Q: A tryptophan juts from a helix of the target, a dienelactone hydrolase from Cytophagales, near a strand that a 66-residue minibinder is modelled to pair with.

The target: MNKYLILAFLLFFPWVIFAQSNRVGNIGQRTLQLQDESRHRPIVTEVWYPTPDSLQKSDKVFSPFIRRYTVRNGRLPTGKRPLIMLSHGTGGGRLTLEWLAQGLVQNGFIVAAVDHWGNTYENKIPLEFLKPWERPLDISFALTALLQNSEFSKVIDPQKIGAAGFSFGVIRL

The starting binder: MDIEIHELPNGIYLLVGEGEEDEEYQGALIIVLDQNSDDATIIFVTRDKKTGEVTVVIKPAKYTIH

Computed backbone of the complex, before any changes:
């Protein structure tokens, strides 16, 4: 990496502009059954986003990964928002970072996480654990699919994309 | 935490943060660059593993790529 990032913080003057969400809304959630045909590889993708819709009785399903119910297939928000892509650690899954996704959505972000096929708690294929190069390709594919999606492309700012990865700690737990 | 810089084909820089976890906390550092300006958003997220409380701190920044 020959590039350097220099950050200058604006911590002390405009902190109220970036305060925690002033409006607590519901979190929408959708599962996209993406397929990367060039790699013959499923890229199951979970997306969390702010929604104007209210929780329904059918949305109140317990999950060990979630602290707050979400509106399944809730309407997308108005306006464009930053997107954050999440990559789970080895042996995890798209839902293992739901605590992070929900915290980010409460602060106005759209969040997406993928299953890295064969490297999840639900589908453990030992040879797939040895293919770390597949993980950035999975993220790139899902990102492209979201930016080209007829609904999500209208609510994602393509100039404001972030990402976070969790790697080797999950195997040890 | 390590942060990787990736340049996408359209000139967008993607910063990939690394999450950390210890016995008491999970955490992540995320940086979102505004590709149309020199503005950046720095996001610190922690989760207290005992209580499940999630704290999000968002800080503005200016950036330059060299």

What kind of evidence do we have?

A: Structures and binding outcomes alike are computed, not measured. Each design makes replacements in the binder and is compared with the baseline, the best design so far.

Q: Does the V32F, Q35R design bind more tightly than the starting baseline?

A: No, far less tightly, by prediction. In the baseline, strand residue Val32 rests on target Ile84 and Lys160, while loop residue Gln35 makes a backbone hydrogen bond to target Gln159. The variant has no reliable pose. Phenylalanine may be too bulky here, but the two replacements cannot be separated.

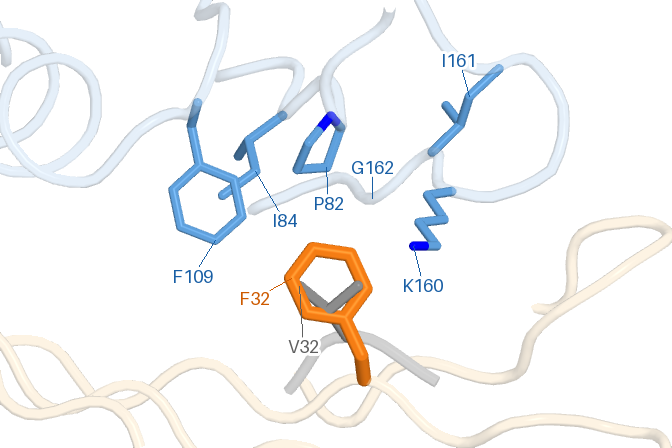
V32F near target Ile84 and Lys160, with the old side chain gray, the new one orange and target residues blue. These views use one predicted model apiece and draw its polar contacts as dashes; the text goes by what most predictions agree on, which may be fewer bonds.

Q: Where does G19I with H66Q stand?

A: Ahead in predicted binding, so it becomes the baseline. Gly19 offers only a backbone hydrogen bond to target Gly165. Isoleucine keeps that bond and nestles against target Leu97, Leu100, Ala164 and Phe166. At the binder's tail, Gln66 keeps histidine's backbone bond to target Tyr4 but packs less. Covering the hydrophobic patch is the likelier source of the gain, though neither replacement is tested alone.

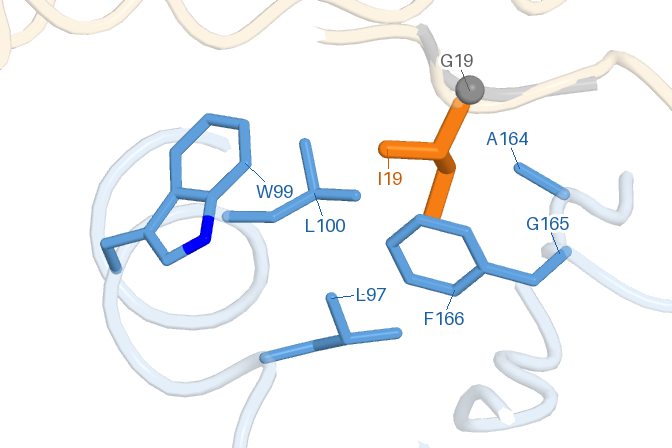
G19I among target Leu97, Leu100 and Phe166.

Q: Does the P9L, I58T design lose affinity?

A: No, predicted affinity is preserved, and the baseline stays. Loop residue Pro9 only grazes target Leu173, and leucine finds no lasting partner. The smaller, polar Thr58 gives up isoleucine's packing on target Asn107. The pose moves and binder Ile12 picks up target Leu173, which may offset the losses.

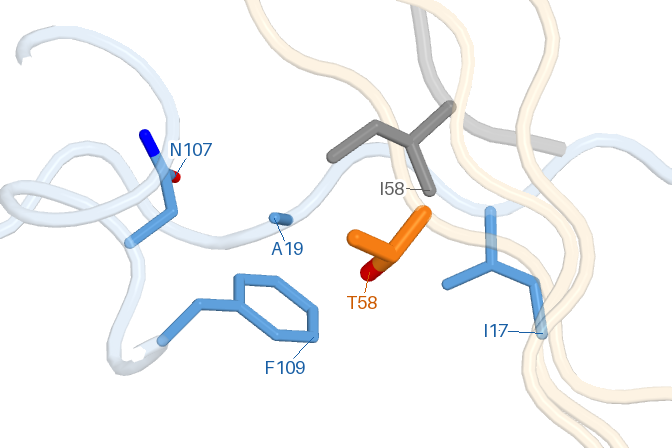
I58T near target Asn107 and Phe109.

Q: Should E4Y with H6I be avoided?

A: Not necessarily; the pair is predicted to be neutral. Both lie in the binder's first strand. Glu4 has no stable contact, and tyrosine merely brushes target Ser167. In a shifted pose, Ile6 trades histidine's packing on target Ile171 for glancing contacts with Pro136 and Phe168. Added hydrophobicity seems to earn little without a snug fit.

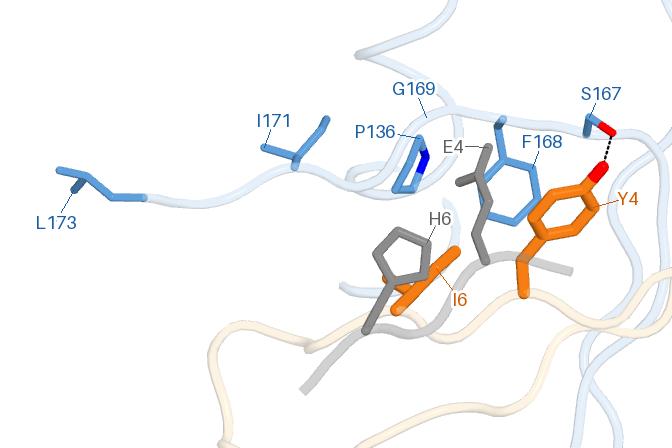
E4Y and H6I near target Pro136, Ser167, Phe168 and Ile171.

Q: Does the L15F, T41I design hold on as well as the baseline?

A: Yes, just as well in the model. Leu15, in the second strand, packs on target Leu5 and bonds to the backbone of target Ala163; phenylalanine only skims Ala163. Position 41 makes no steady contact as either residue. Leu15's contacts appear dispensable in this pairing.

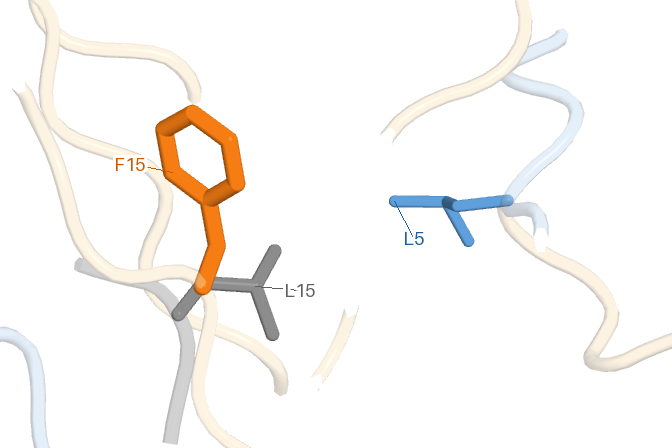
L15F beside target Leu5.

Q: Does I19V bind more tightly?

A: No, it is predicted to bind about as tightly. Valine, one carbon shorter, loses target Leu100 but keeps Leu97, Ala164, Phe166 and the backbone bond to Gly165. Either branched side chain apparently covers enough of the patch. The baseline keeps Ile19.

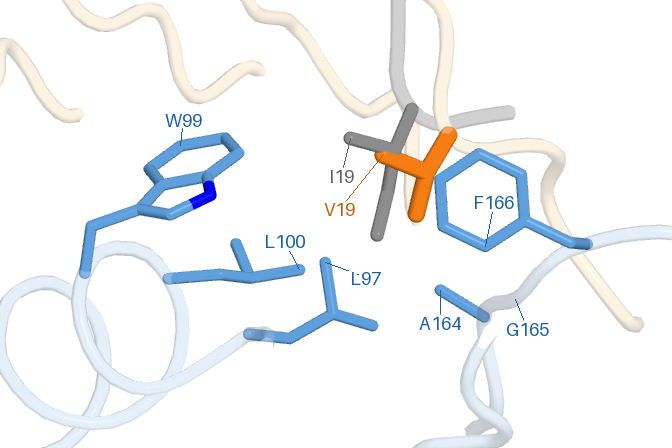
I19V among target Leu97, Leu100 and Phe166.

Q: Where does E7A with Q35M stand?

A: Behind the baseline in predicted binding. Alanine drops Glu7's faint contact with target Leu173. Met35 keeps glutamine's hold on target Gln159 and reaches Leu173, but the pose shifts and binder His6, Leu8 and Leu15 lose their packing. Neutral designs shed those contacts too, so the cause is unclear.

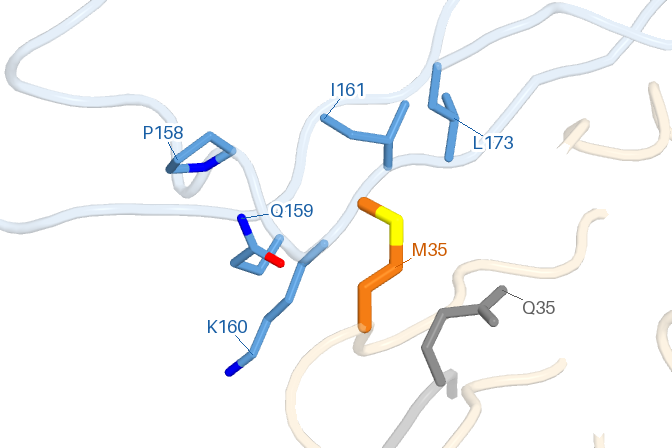
Q35M near target Gln159 and Leu173.

Q: Does I43L lose affinity?

A: No, computed affinity holds. Ile43, in the fourth strand, lies against target Leu104 and Phe109. Leucine, equally large but branched differently, retains only Phe109. This hydrophobic spot seems to tolerate a change of shape.

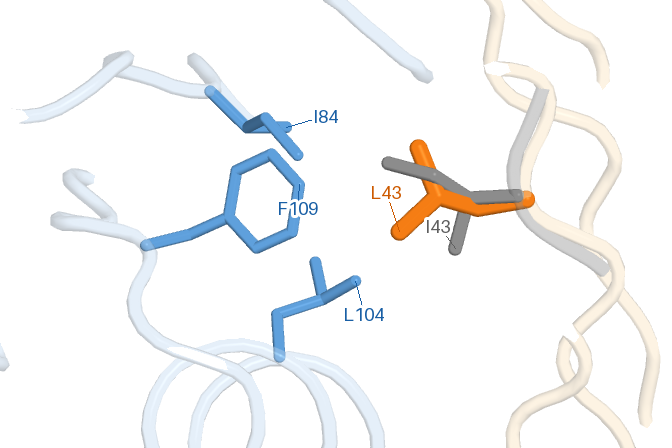
I43L near target Leu104 and Phe109.

Q: Should G17V with V45W be avoided?

A: Yes, predicted binding drops sharply. Gly17 pairs with the target backbone at Ala163 and Gly165, and Val45 fits against target Trp99 and Leu100. The variant cannot be placed with confidence. Both replacements add bulk where the chains lie close, so crowding is plausible at either.

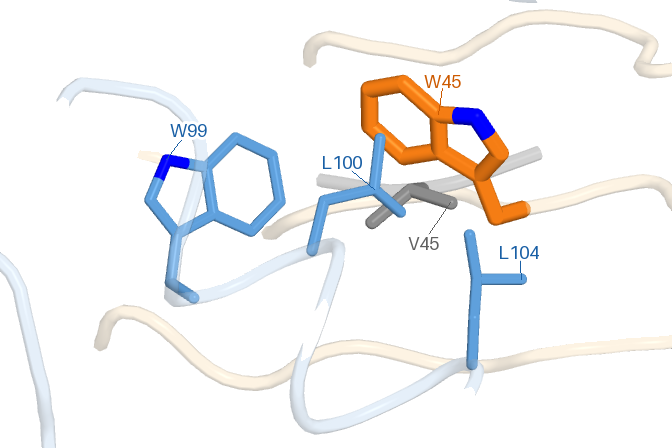
V45W near target Trp99, Leu100 and Leu104.

Q: Does the P9L, N36F design hold on as well?

A: No, it is modelled to hold on far less well. Leu9 again lacks a steady partner. Loop residue 36 packs on target Gln159 as either asparagine or phenylalanine, but the pose shifts. Since P9L appears earlier in a neutral design, suspicion falls on placing an oily ring beside a polar residue, though N36F is not isolated.

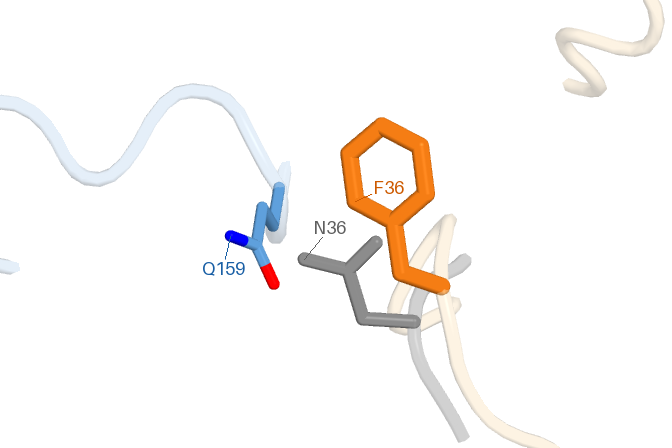
N36F beside target Gln159, with the old binder laid onto the new pose.

Q: Does R47E bind more tightly?

A: No, predicted binding is about the same. Arg47, in the fourth strand, packs on target Trp99 close to the like-charged target Arg67. Glutamate keeps the packing and forms a salt bridge with Arg67. Exposed charge pairs often gain little because water competes for them, which may apply here. Arg47 stays.

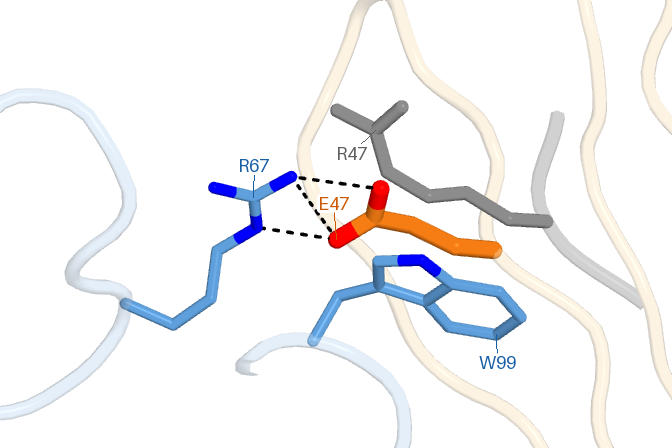
R47E with target Arg67 and Trp99.

Q: Where does L33P stand?

A: Ahead, by prediction, and it becomes the baseline. Leu33, in the third strand, only grazes target Leu5 and the stretch from Gln159 to Ile161. Proline grazes that same stretch, and binder Leu15 loses its backbone bond to target Ala163. The contacts do not explain the gain; proline may stiffen the approach to the following loop.

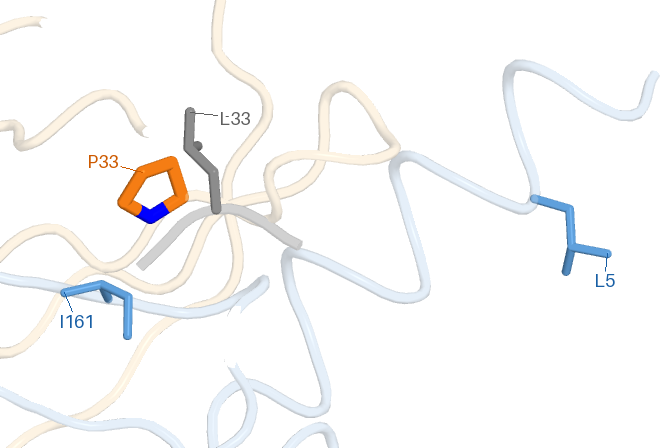
L33P near target Leu5 and Ile161.

Q: Does the E4K, I30M design lose affinity?

A: No, affinity is expected to be preserved. Lys4 brings a positive charge near target Arg172, where glutamate has no steady contact. In the third strand, Met30 meets target Ile84, Leu104 and Ala164 just as isoleucine does, suggesting that a flexible hydrophobic chain can fill the same space.

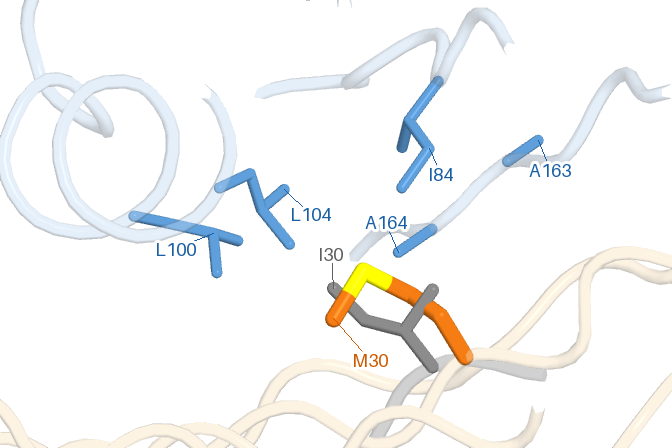
I30M among target Ile84, Leu104 and Ala164.

Q: Should I43V with R47A be avoided?

A: Not necessarily; it is neutral in the predictions. Val43, like leucine before it, keeps target Phe109 and loses Leu104. Ala47 still touches target Trp99 and removes the like charge beside Arg67. With positive, negative and uncharged residues all faring alike, charge at position 47 seems unimportant.

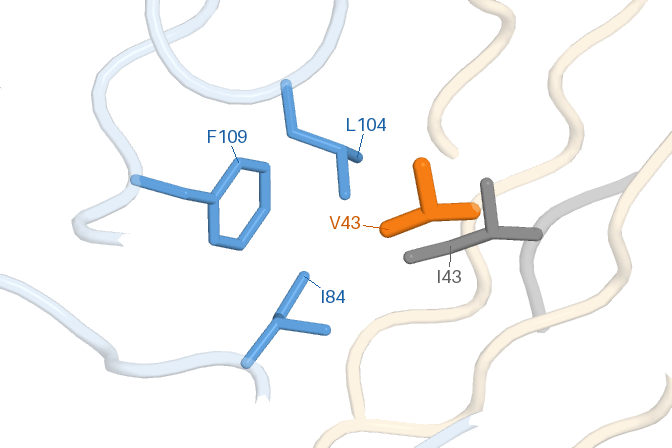
I43V near target Leu104 and Phe109.

Q: Does V32L hold on as well as the baseline?

A: No, its predicted hold is weaker. Val32 sits against target Ile84, Lys160 and Ile161. Leucine keeps Lys160 but otherwise meets target Pro82 and Phe109; the pose shifts, and binder Ile43 leaves target Leu104. One extra carbon and different branching apparently disturb the fit.

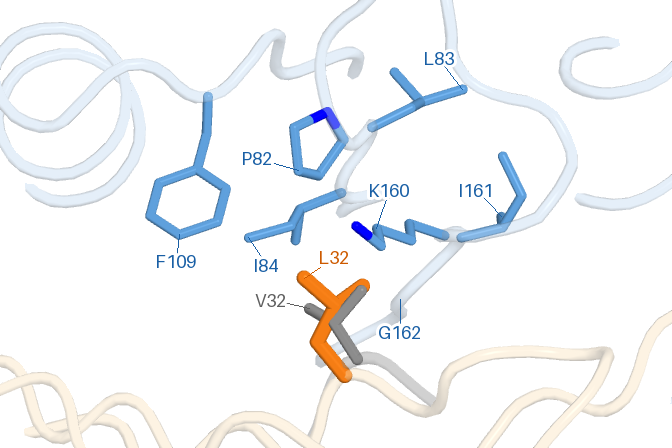
V32L among target Pro82, Ile84, Phe109 and Lys160.

Q: Does I12V with E18Q bind more tightly?

A: No, just as tightly, as computed. Both are in the second strand. Val12 gives up isoleucine's packing on target Ile161, while Gln18 hydrogen-bonds to target Ser167 where glutamate merely brushes Gly165. The changes may cancel, or each may matter little.

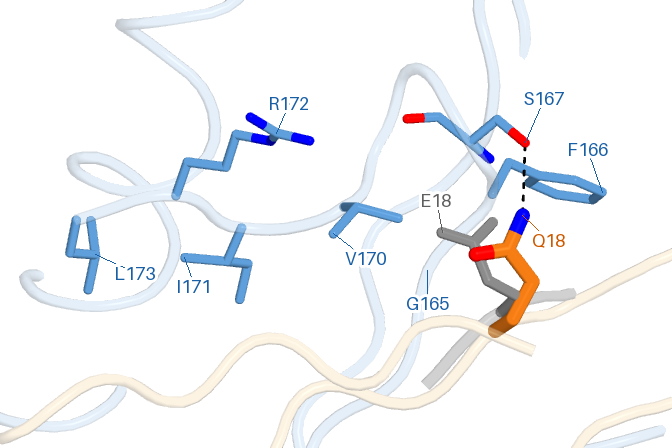
E18Q near target Gly165 and Ser167.

Q: Where does V16D with P33L stand?

A: Behind the baseline in the prediction. Val16 packs on target Ala163 and Ala164, whereas aspartate leaves them for Phe168; a charge is a poor match for such nonpolar neighbours. But Leu33, with the same light contacts as proline, undoes an earlier gain, so Asp16 cannot be assigned the loss.

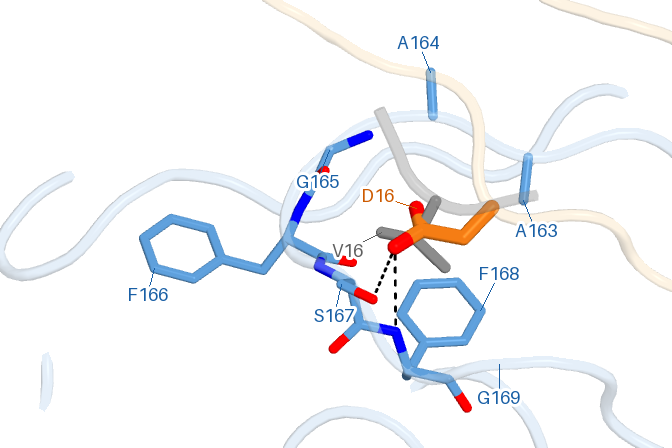
V16D near target Ala163, Ala164 and Phe168.

Q: Does the H6N, Q26L design lose affinity?

A: Yes, predicted affinity falls steeply. In the baseline, His6 just reaches target Pro136, and Gln26, in the third strand, lies against target Trp99. The variant yields no trustworthy pose. Position 6 accepts isoleucine in an earlier design, which casts some suspicion on Leu26, but either replacement could be responsible.

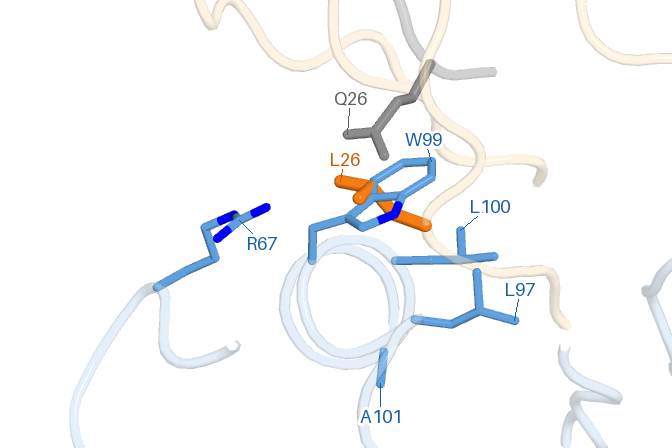
Q26L near target Trp99 and Leu100, with the variant laid onto the earlier design's pose.

Q: Should V32Y be avoided?

A: Yes, modelled binding drops a long way. Tyrosine keeps valine's partners and adds target Pro82, Phe109 and Gly162, yet the pose shifts and binder Asn36 loses target Gln159. Touching more residues does not mean fitting better. As with leucine, and perhaps phenylalanine, the side chain seems too large for this site.

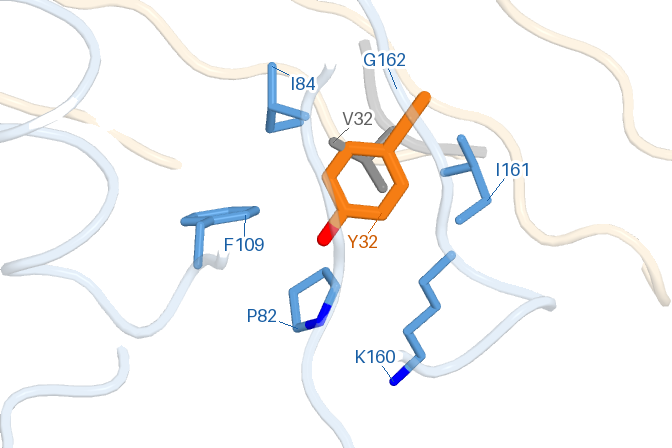
V32Y among target Pro82, Ile84, Phe109 and Lys160.

Q: Which design is best overall?

A: The one carrying G19I, L33P and H66Q, which has a confidently modelled interface and is predicted to bind better than the start.

Its sequence: MDIEIHELPNGIYLLVGEIEEDEEYQGALIIVPDQNSDDATIIFVTRDKKTGEVTVVIKPAKYTIQ

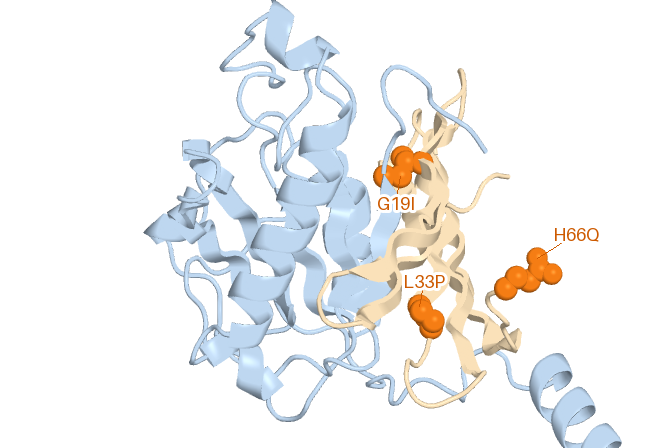
The final complex, with the target pale blue, the binder pale orange and side chains that differ from the start as orange spheres.

Q: What does this target want from a binder?

A: The predictions favor backbone pairing with the target strand at Ala163 and Gly165, made by binder Gly17 and Ile19, with aliphatic side chains alongside. Position 19 suits isoleucine or valine against target Leu97 and Phe166. Binder Leu14 and Val16 cover the target strand, position 30 takes isoleucine or methionine against target Ile84 and Leu104, and position 43 takes isoleucine, leucine or valine against target Phe109. Position 32 does best with compact valine, and position 33 with proline, for reasons the contacts leave open.

The predictions also favor leaving binder Gln26 against target Trp99, Val45 against target Leu100, and polar Gln35 and Asn36 beside target Gln159, although these are only ever changed in pairs of replacements. Adjusting the charge at position 47 brings no predicted gain. The clearest thing to avoid is a larger side chain at position 32, with more tentative warnings against bulk at 17, 36 or 45 and a charge at 16.